# Editing a minibinder against a Janthinobacterium phasin domain-containing protein

Our target sequence: MFTNSISPALQAHLDVQLNFVTELSRKMFDTAMRVNQLNMRMAQDMLEEMASANHRILTARGGSEALSAAASHVPPGTDKLRQYQQQLTHLMADANVEMNRTAEAHLPEASRTAVAFADELVRKTAEETEKATQRQRDMIARMHVDAHSDGASRKPEAGRQDQAQAH

Our starting binder: MSELEELEEEVEELVRIHRALKRLFESLIRALKAMGFDDFARGFEEYFEEEDRLYEELIDLLRREVERRRREAS

Predicted starting complex, target first:
């Protein structure tokens, strides 16, 4: 919580960074929800296959029939497991692409606000240095006027050395 | 409030913001690794290091200015 107002440039950069974190967090949460949905679907499919296999075995009329029933079911876990692994791989790959896209979209905005923030702070320090220099010039000018009342009518050439500072 | 006190307050606020963002980014990096996004997390760590360096440089700039003004005021 920030009780004092900070510079608009810093606030803009902070907003950009917080928005980036928020977007990544949303994509991570969405990925977790999709994996959960995939896991629940896989679990439901496995339970249905187990129930079907148990029903066929329990209704068999002898060891030969029970053995045939057990042998006749395709090991559905093998096909379902492969489908699950493929779906999970695609889901994670898609999530990875989306997060990289988010980062790439963030960088130009983050760079712009970072430069603006840094420029504001550099300007603020330069302004304070310039103020100090101006006070010195004003004080020297007053001393010049006091000490040489007729000579003070001429502009000192030393003040022209400060032309580079006046930029 | 004097101009020096305002500058000192800005430094302290910037330090607090830097610290909070650092903790937030480090937490996000840990979460990304825990979910299995190690490659993305490494790229994000590089980005965070650039941000950390920016804040450290700007904090140092402001602290040097505070010290300069204190010496002038004494």

The site on this phasin domain-containing protein is largely helical and hydrophobic, running roughly from target L10 to A32 and from M92 to A132. The binder's 74 residues form two helices joined by a loop. Every structure and change in binding here is computed, and none has been checked by experiment.

Each step edits the binder and compares it with the reference, our best design so far.

## Step 1: E3L, L24G, F25L, F37L

In the binder's first helix, E3 sits near the like-charged target E128, while L24 and F25 meet target V21. In the loop, F37 lies against target M92, A95, N96 and M99.

The short version: likely much worse binding. The model cannot place this variant reliably. Shrinking several hydrophobic side chains probably costs too much contact, and glycine may weaken the helix.

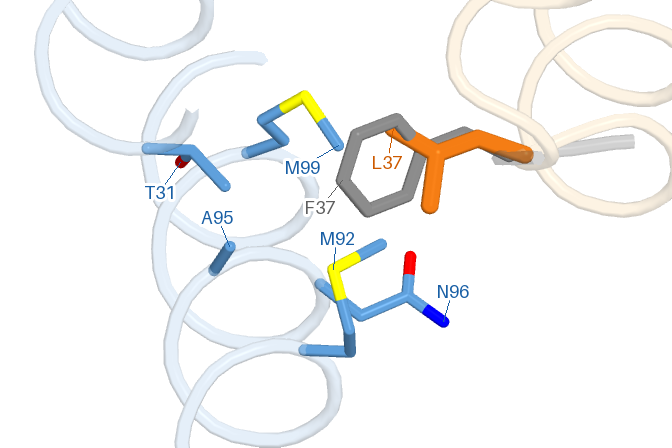
F37L overlaid on the earlier pose near target M92, N96 and M99, with the old side chain gray, the new one orange and target residues blue. Here and below, any dashes link polar atoms that lie close in one sampled model; the text goes by what most predictions agree on, which may be fewer bonds.

## Step 2: L21A, L32I, L54V, Y55Q

Binder L21 touches target L14, and binder L32 reaches target M28 and M99. On the second helix, L54 meets target A114, while Y55 only grazes the target.

The model expects binding to fall sharply, and finds no dependable placement. Alanine and valine have less reach than leucine, which may leave gaps.

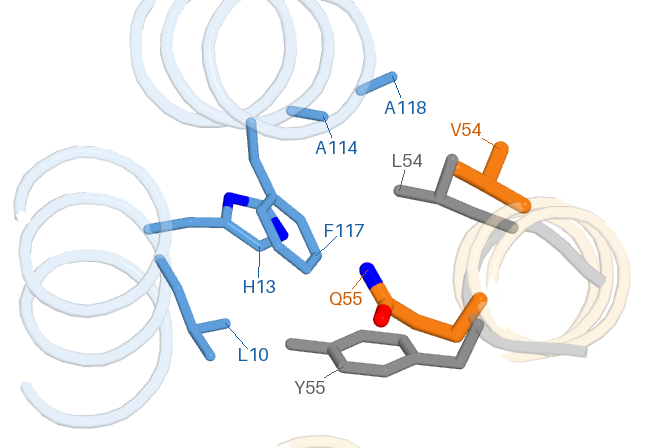
Y55Q and L54V overlaid on the earlier pose near target L10, H13, A114 and F117.

## Step 3: Y47K, E65Y

Both edits alter the binder's second helix. Y47 hydrogen-bonds to target Q17 and H106 and leans against F20 and L107. Binder E65 rests on target T125.

The predicted grip loosens greatly, leaving the pose uncertain. Lysine plausibly makes a poor substitute for a ring that offers both a flat surface and hydrogen bonding, though E65Y may contribute.

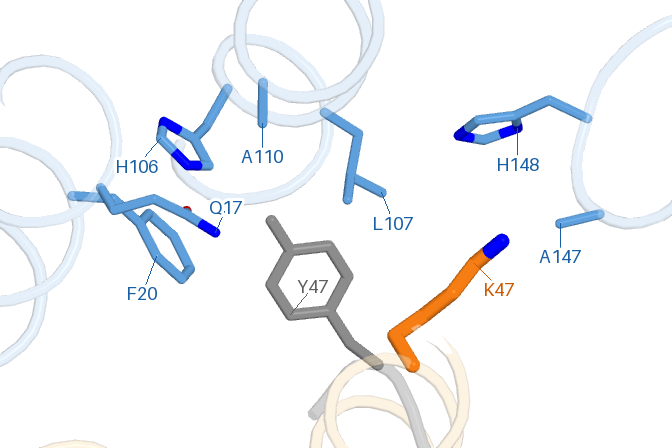
Y47K with target Q17, F20, H106 and L107.

## Step 4: F37Y, L58V

Binder F37 covers the target patch around M92 and M99, and binder L58 fits against target F117, A118 and L121.

In short, binding is likely far worse. The binder shifts: Y37 keeps only target M92, and V58 scarcely reaches the surface. The added hydroxyl may fit badly, or valine may be too short.

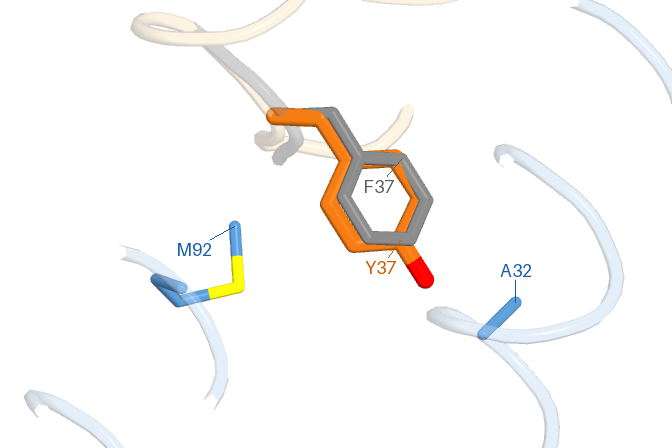
F37Y near target A32 and M92, with the old binder overlaid on the new pose.

## Step 5: L14I, L21E, A31E, F40M

Binder L14 contacts target L10 and F117, binder L21 meets target L14, and binder A31 brushes target M28. On the second helix, F40 spans target L24, M99, N100 and A103.

We get a steep fall in expected binding, with no trustworthy pose. Putting glutamates against hydrophobic surface is a likely cost, as is losing the broad ring of F40.

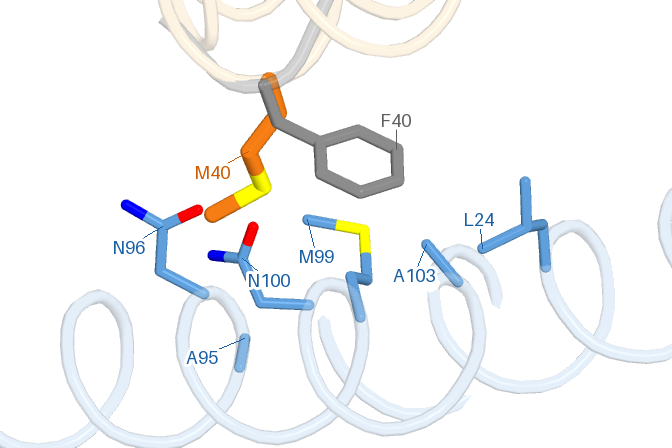
F40M overlaid on the earlier pose near target L24, M99, N100 and A103.

## Step 6: E9Y, F44R, Y55V, E65S

Binder E9 has no lasting partner, and Y55 makes only glancing contact. Binder F44 lies against target F20 and L24, and binder E65 against target T125.

The modelled grip loosens. Y9 gains target S5 and V55 gains target F117, but R44 and S65 hardly engage, and binder F25 loses target Q17 and V21. Trading a ring for a charge beside target F20 may outweigh the gains.

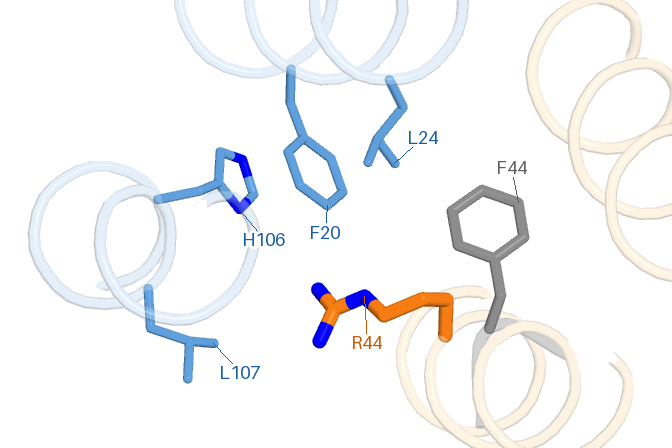
F44R with target F20, L24, H106 and L107.

## Step 7: L21F, L54F

These leucines sit on different binder helices, L21 against target L14 and L54 against target A114.

The short version: likely better binding. F21 now covers target L14, Q17 and L18, while F54 adds target F117 to A114. The larger rings seem to reach surface that leucine leaves uncovered, though we cannot divide the credit. Both edits go into the new reference.

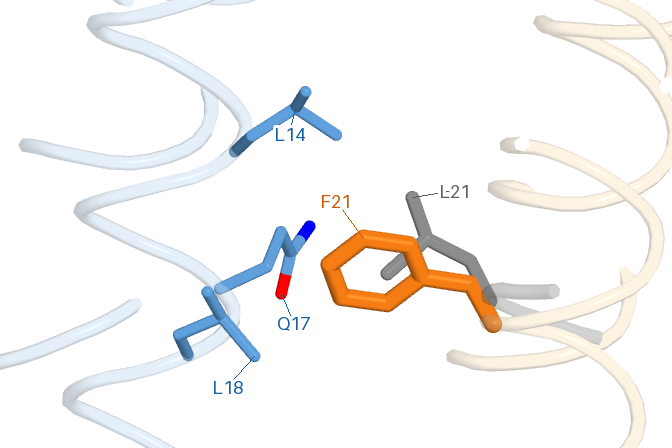
L21F with target L14, Q17 and L18.

## Step 8: E13K, F44Y

In this reference, binder E13 hydrogen-bonds to target S5 and touches I6. Binder F44 meets target F20.

The model expects binding to drop a long way. K13 gives up the hydrogen bond and just skims target S7, while Y44 stays on target F20. The lost bond or an awkwardly placed hydroxyl could matter, but the contacts hardly explain so large a drop.

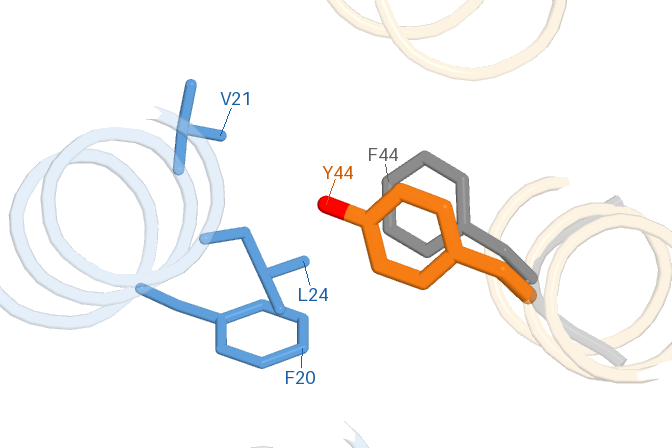
F44Y with target F20, V21 and L24.

## Step 9: E3F, F21A, F37Y, Y55M

Binder E3 is near target E128, and binder Y55 lightly touches target L10, H13 and L14. Binder F21 covers the patch around target L18, and binder F37 the one around target M92.

The predicted hold is much weaker, and the binder sits differently altogether: A21 meets target M92, Y37 target V21, and M55 target Y84. Altering two aromatic contacts together probably undermines the original arrangement.

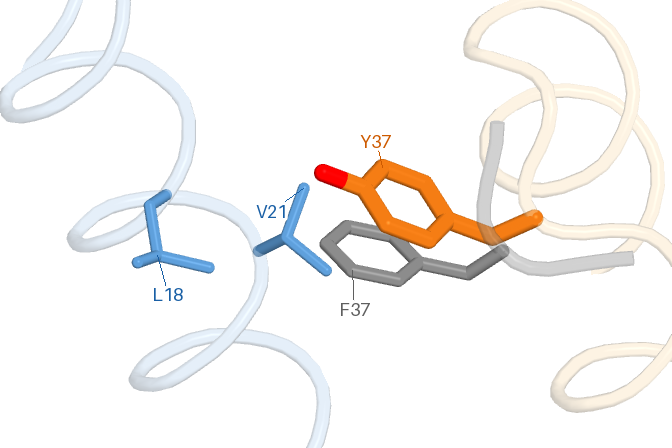
F37Y near target L18 and V21, with the old binder overlaid on the new pose.

## Step 10: E3Q, L62V

E3Q removes the binder's negative charge near target E128. Binder L62, late in the second helix, touches target L121.

Briefly, binding is likely far worse. The pose moves, Q3 has no regular partner, and V62 meets target L81. Binder R69 also loses its contact with target E128. Perhaps valine is too short to hold this end in place.

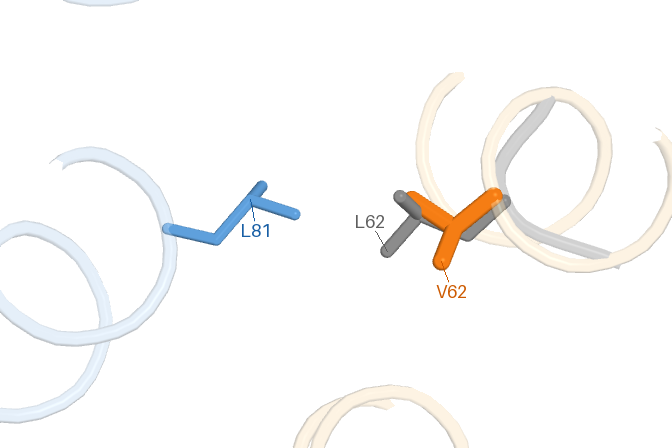
L62V near target L81, with the old binder overlaid on the new pose.

## Step 11: E10D, Y47H, L58M, E72A

Binder E10 forms a salt bridge with target K124, and binder Y47 hydrogen-bonds to target Q17 and H106. Binder L58 contacts target F117, A118 and L121, while binder E72 has no consistent partner.

Here the model expects binding to rise. D10 exchanges the salt bridge for contact with target F2. H47 keeps the bond to target Q17 and lies against F20 and L107. M58 retains leucine's partners, and A72 stays free.

Nearby, binder E51 fits closer to target H13 and Q17, and binder L61 gains target L121. A smaller ring and a flexible methionine may let the helix settle, but no edit is isolated. All four join the reference.

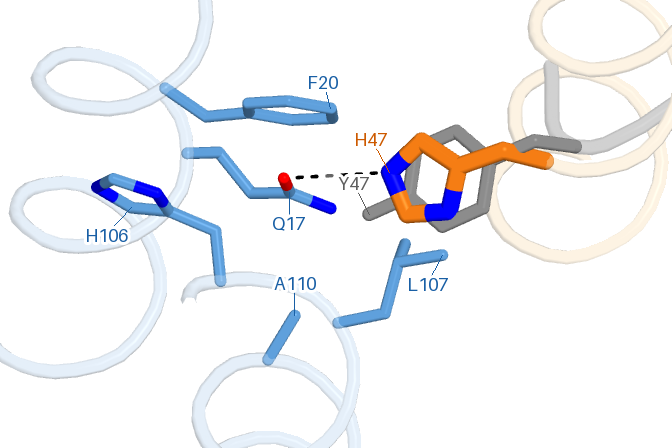
Y47H with target Q17, F20, H106 and L107.

## Step 12: L28V, K33R

In the binder's first helix, L28 touches target V21, L24 and M28, while K33 makes no persistent contact.

The predicted grip stays about as it was. V28 keeps only target V21 and R33 remains free, but binder A31 gains target M28 and binder M35 gains target T31. These neighbours may compensate. We keep the reference.

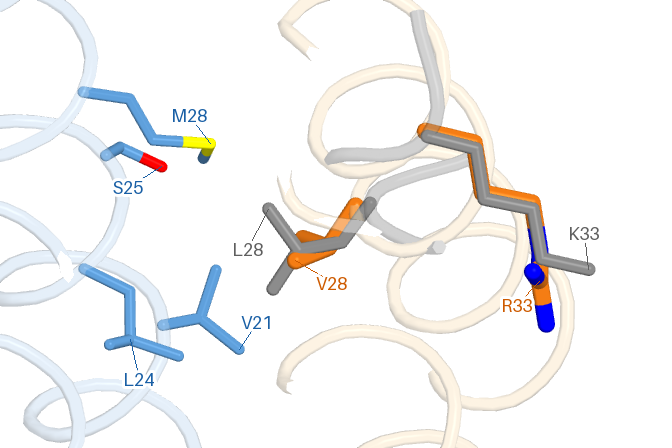
L28V and K33R with target V21, L24, S25 and M28.

## Step 13: L14E, L32G

Binder L14 lies against target L10 and F117, and binder L32 bridges target M28 and M99.

In a phrase: likely much worse binding. No convincing pose emerges. One edit puts charge into a hydrophobic patch and the other removes a side chain, so either could be responsible.

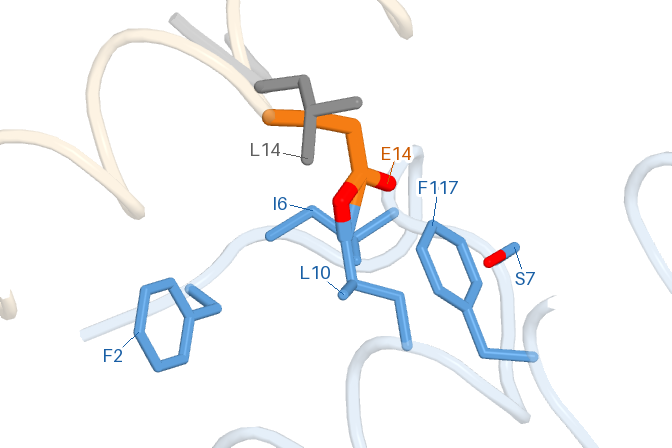
L14E with target F2, I6, L10 and F117.

## Step 14: F37K, M58Y

We return to binder F37, against target M92 and M99, and binder M58, against target F117, A118 and L121.

Expected binding falls heavily, and the binder's position becomes uncertain. Lysine brings charge to a methionine-rich patch, and tyrosine may be too bulky where leucine and methionine fit.

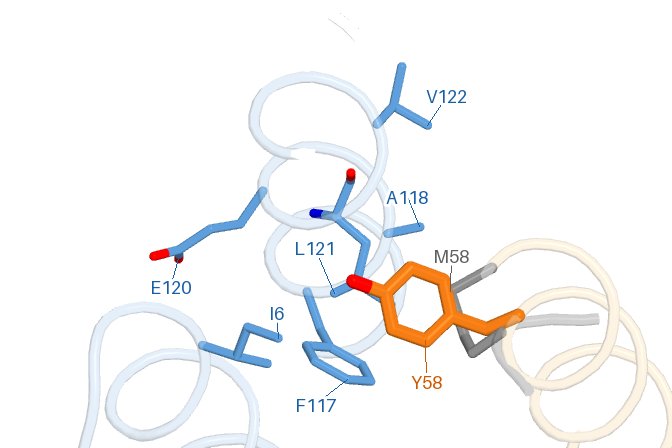
M58Y overlaid on the earlier pose near target F117, A118 and L121.

## Step 15: L28V, E65K

Binder L28, which touches target V21, L24 and M28, is now edited alongside binder E65, which rests on target T125.

The modelled grip is essentially unchanged. V28 again retains only target V21, while K65 touches target T125 and E128. Lysine should suit that acidic neighbour, but any benefit is small or offset. The reference stays.

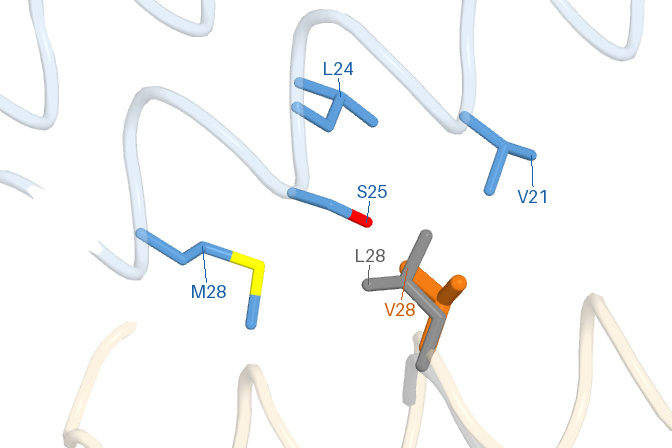
L28V with target V21, L24, S25 and M28.

## Step 16: E13L, E65K

Binder E13 now contacts target F2, and binder E65 contacts target T125.

The short version: likely no real change in binding. L13 meets target I6, and K65 meets target E128. Each swaps one partner for another, which may explain the even result. We take neither edit forward.

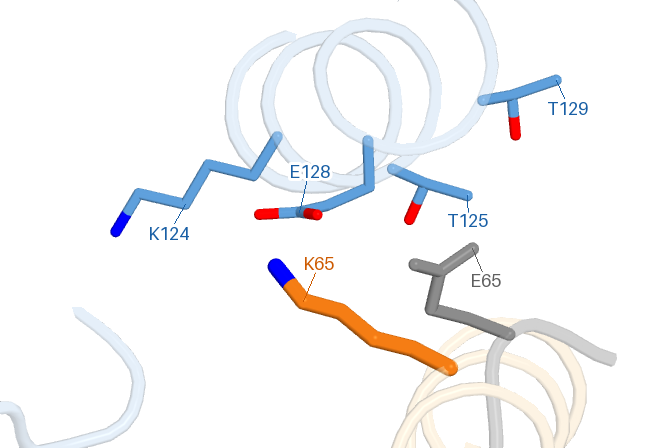
E65K with target K124, T125, E128 and T129.

## Step 17: E13A, L24F, F37H, F40W

Binder E13 touches target F2, and binder L24 touches target V21. Binder F37 and F40 flank target M99.

The model expects binding to fall steeply and cannot settle on a placement. Histidine is more polar than phenylalanine, and the larger rings at binder positions 24 and 40 may crowd the interface.

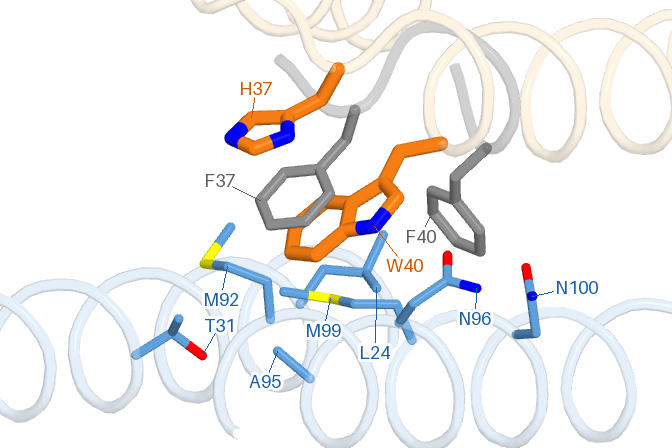
F40W and F37H with target L24, M92, N96 and M99.

## Step 18: E3D, F37L, F40I, R68D

Binder E3 sits near target E128, which binder R68 grazes. Binder F37 and F40 together cover the target's surface from M92 to A103.

The predicted grip loosens. D3 keeps the like-charge pairing, and D68 has no stable partner. L37 holds only target M92 and M99, I40 meets target N96 and M99, and binder L32 loses target M99. These smaller side chains seem to cover the patch less fully than rings do.

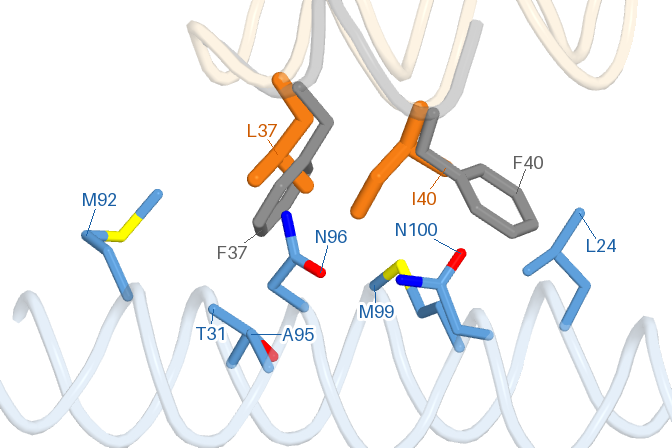
F40I and F37L with target L24, M92, N96 and M99.

## What the target wants

The best design overall comes from step 11. It carries E10D, L21F, Y47H, L54F, L58M and E72A, has a confidently modelled interface, and is predicted to bind better than the start.

Its sequence: MSELEELEEDVEELVRIHRAFKRLFESLIRALKAMGFDDFARGFEEHFEEEDRFYEEMIDLLRREVERRRRAAS

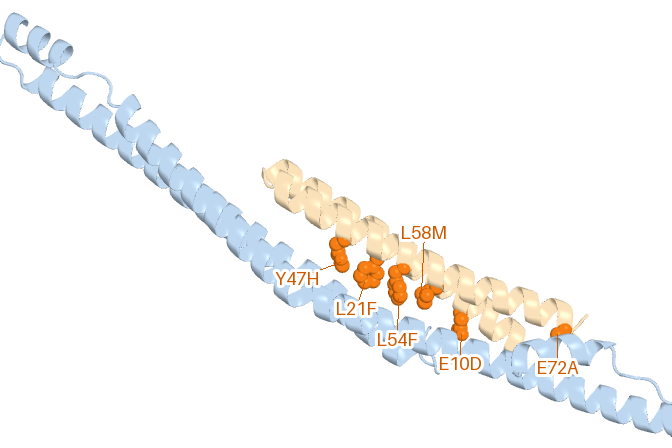
The final complex, with the target pale blue, the binder pale orange and side chains that differ from the start as orange spheres.

Because edits always come in groups, each lesson is an inference. The predictions favor a long hydrophobic face with phenylalanines at binder positions 21, against target L14 and L18, and 54, against target A114 and F117. They favor keeping binder F37 and F40 around target M99, and binder F44 against target F20. Every variant replacing one of those last three is predicted to bind worse.

Between the rings, the predictions favor leucine at binder positions 14, 32 and 62, and methionine or leucine at 58, facing target F117 and L121. Target Q17 appears to want polar partners, supplied by binder E51 and a hydrogen-bonding ring at 47. Binder positions 28 and 65 look more forgiving, accepting valine and lysine respectively.

The predictions argue against charges on the hydrophobic face, glycine in the contacting helices, and shrinking several contact residues at once. Extra bulk looks useful only where the target has room for it.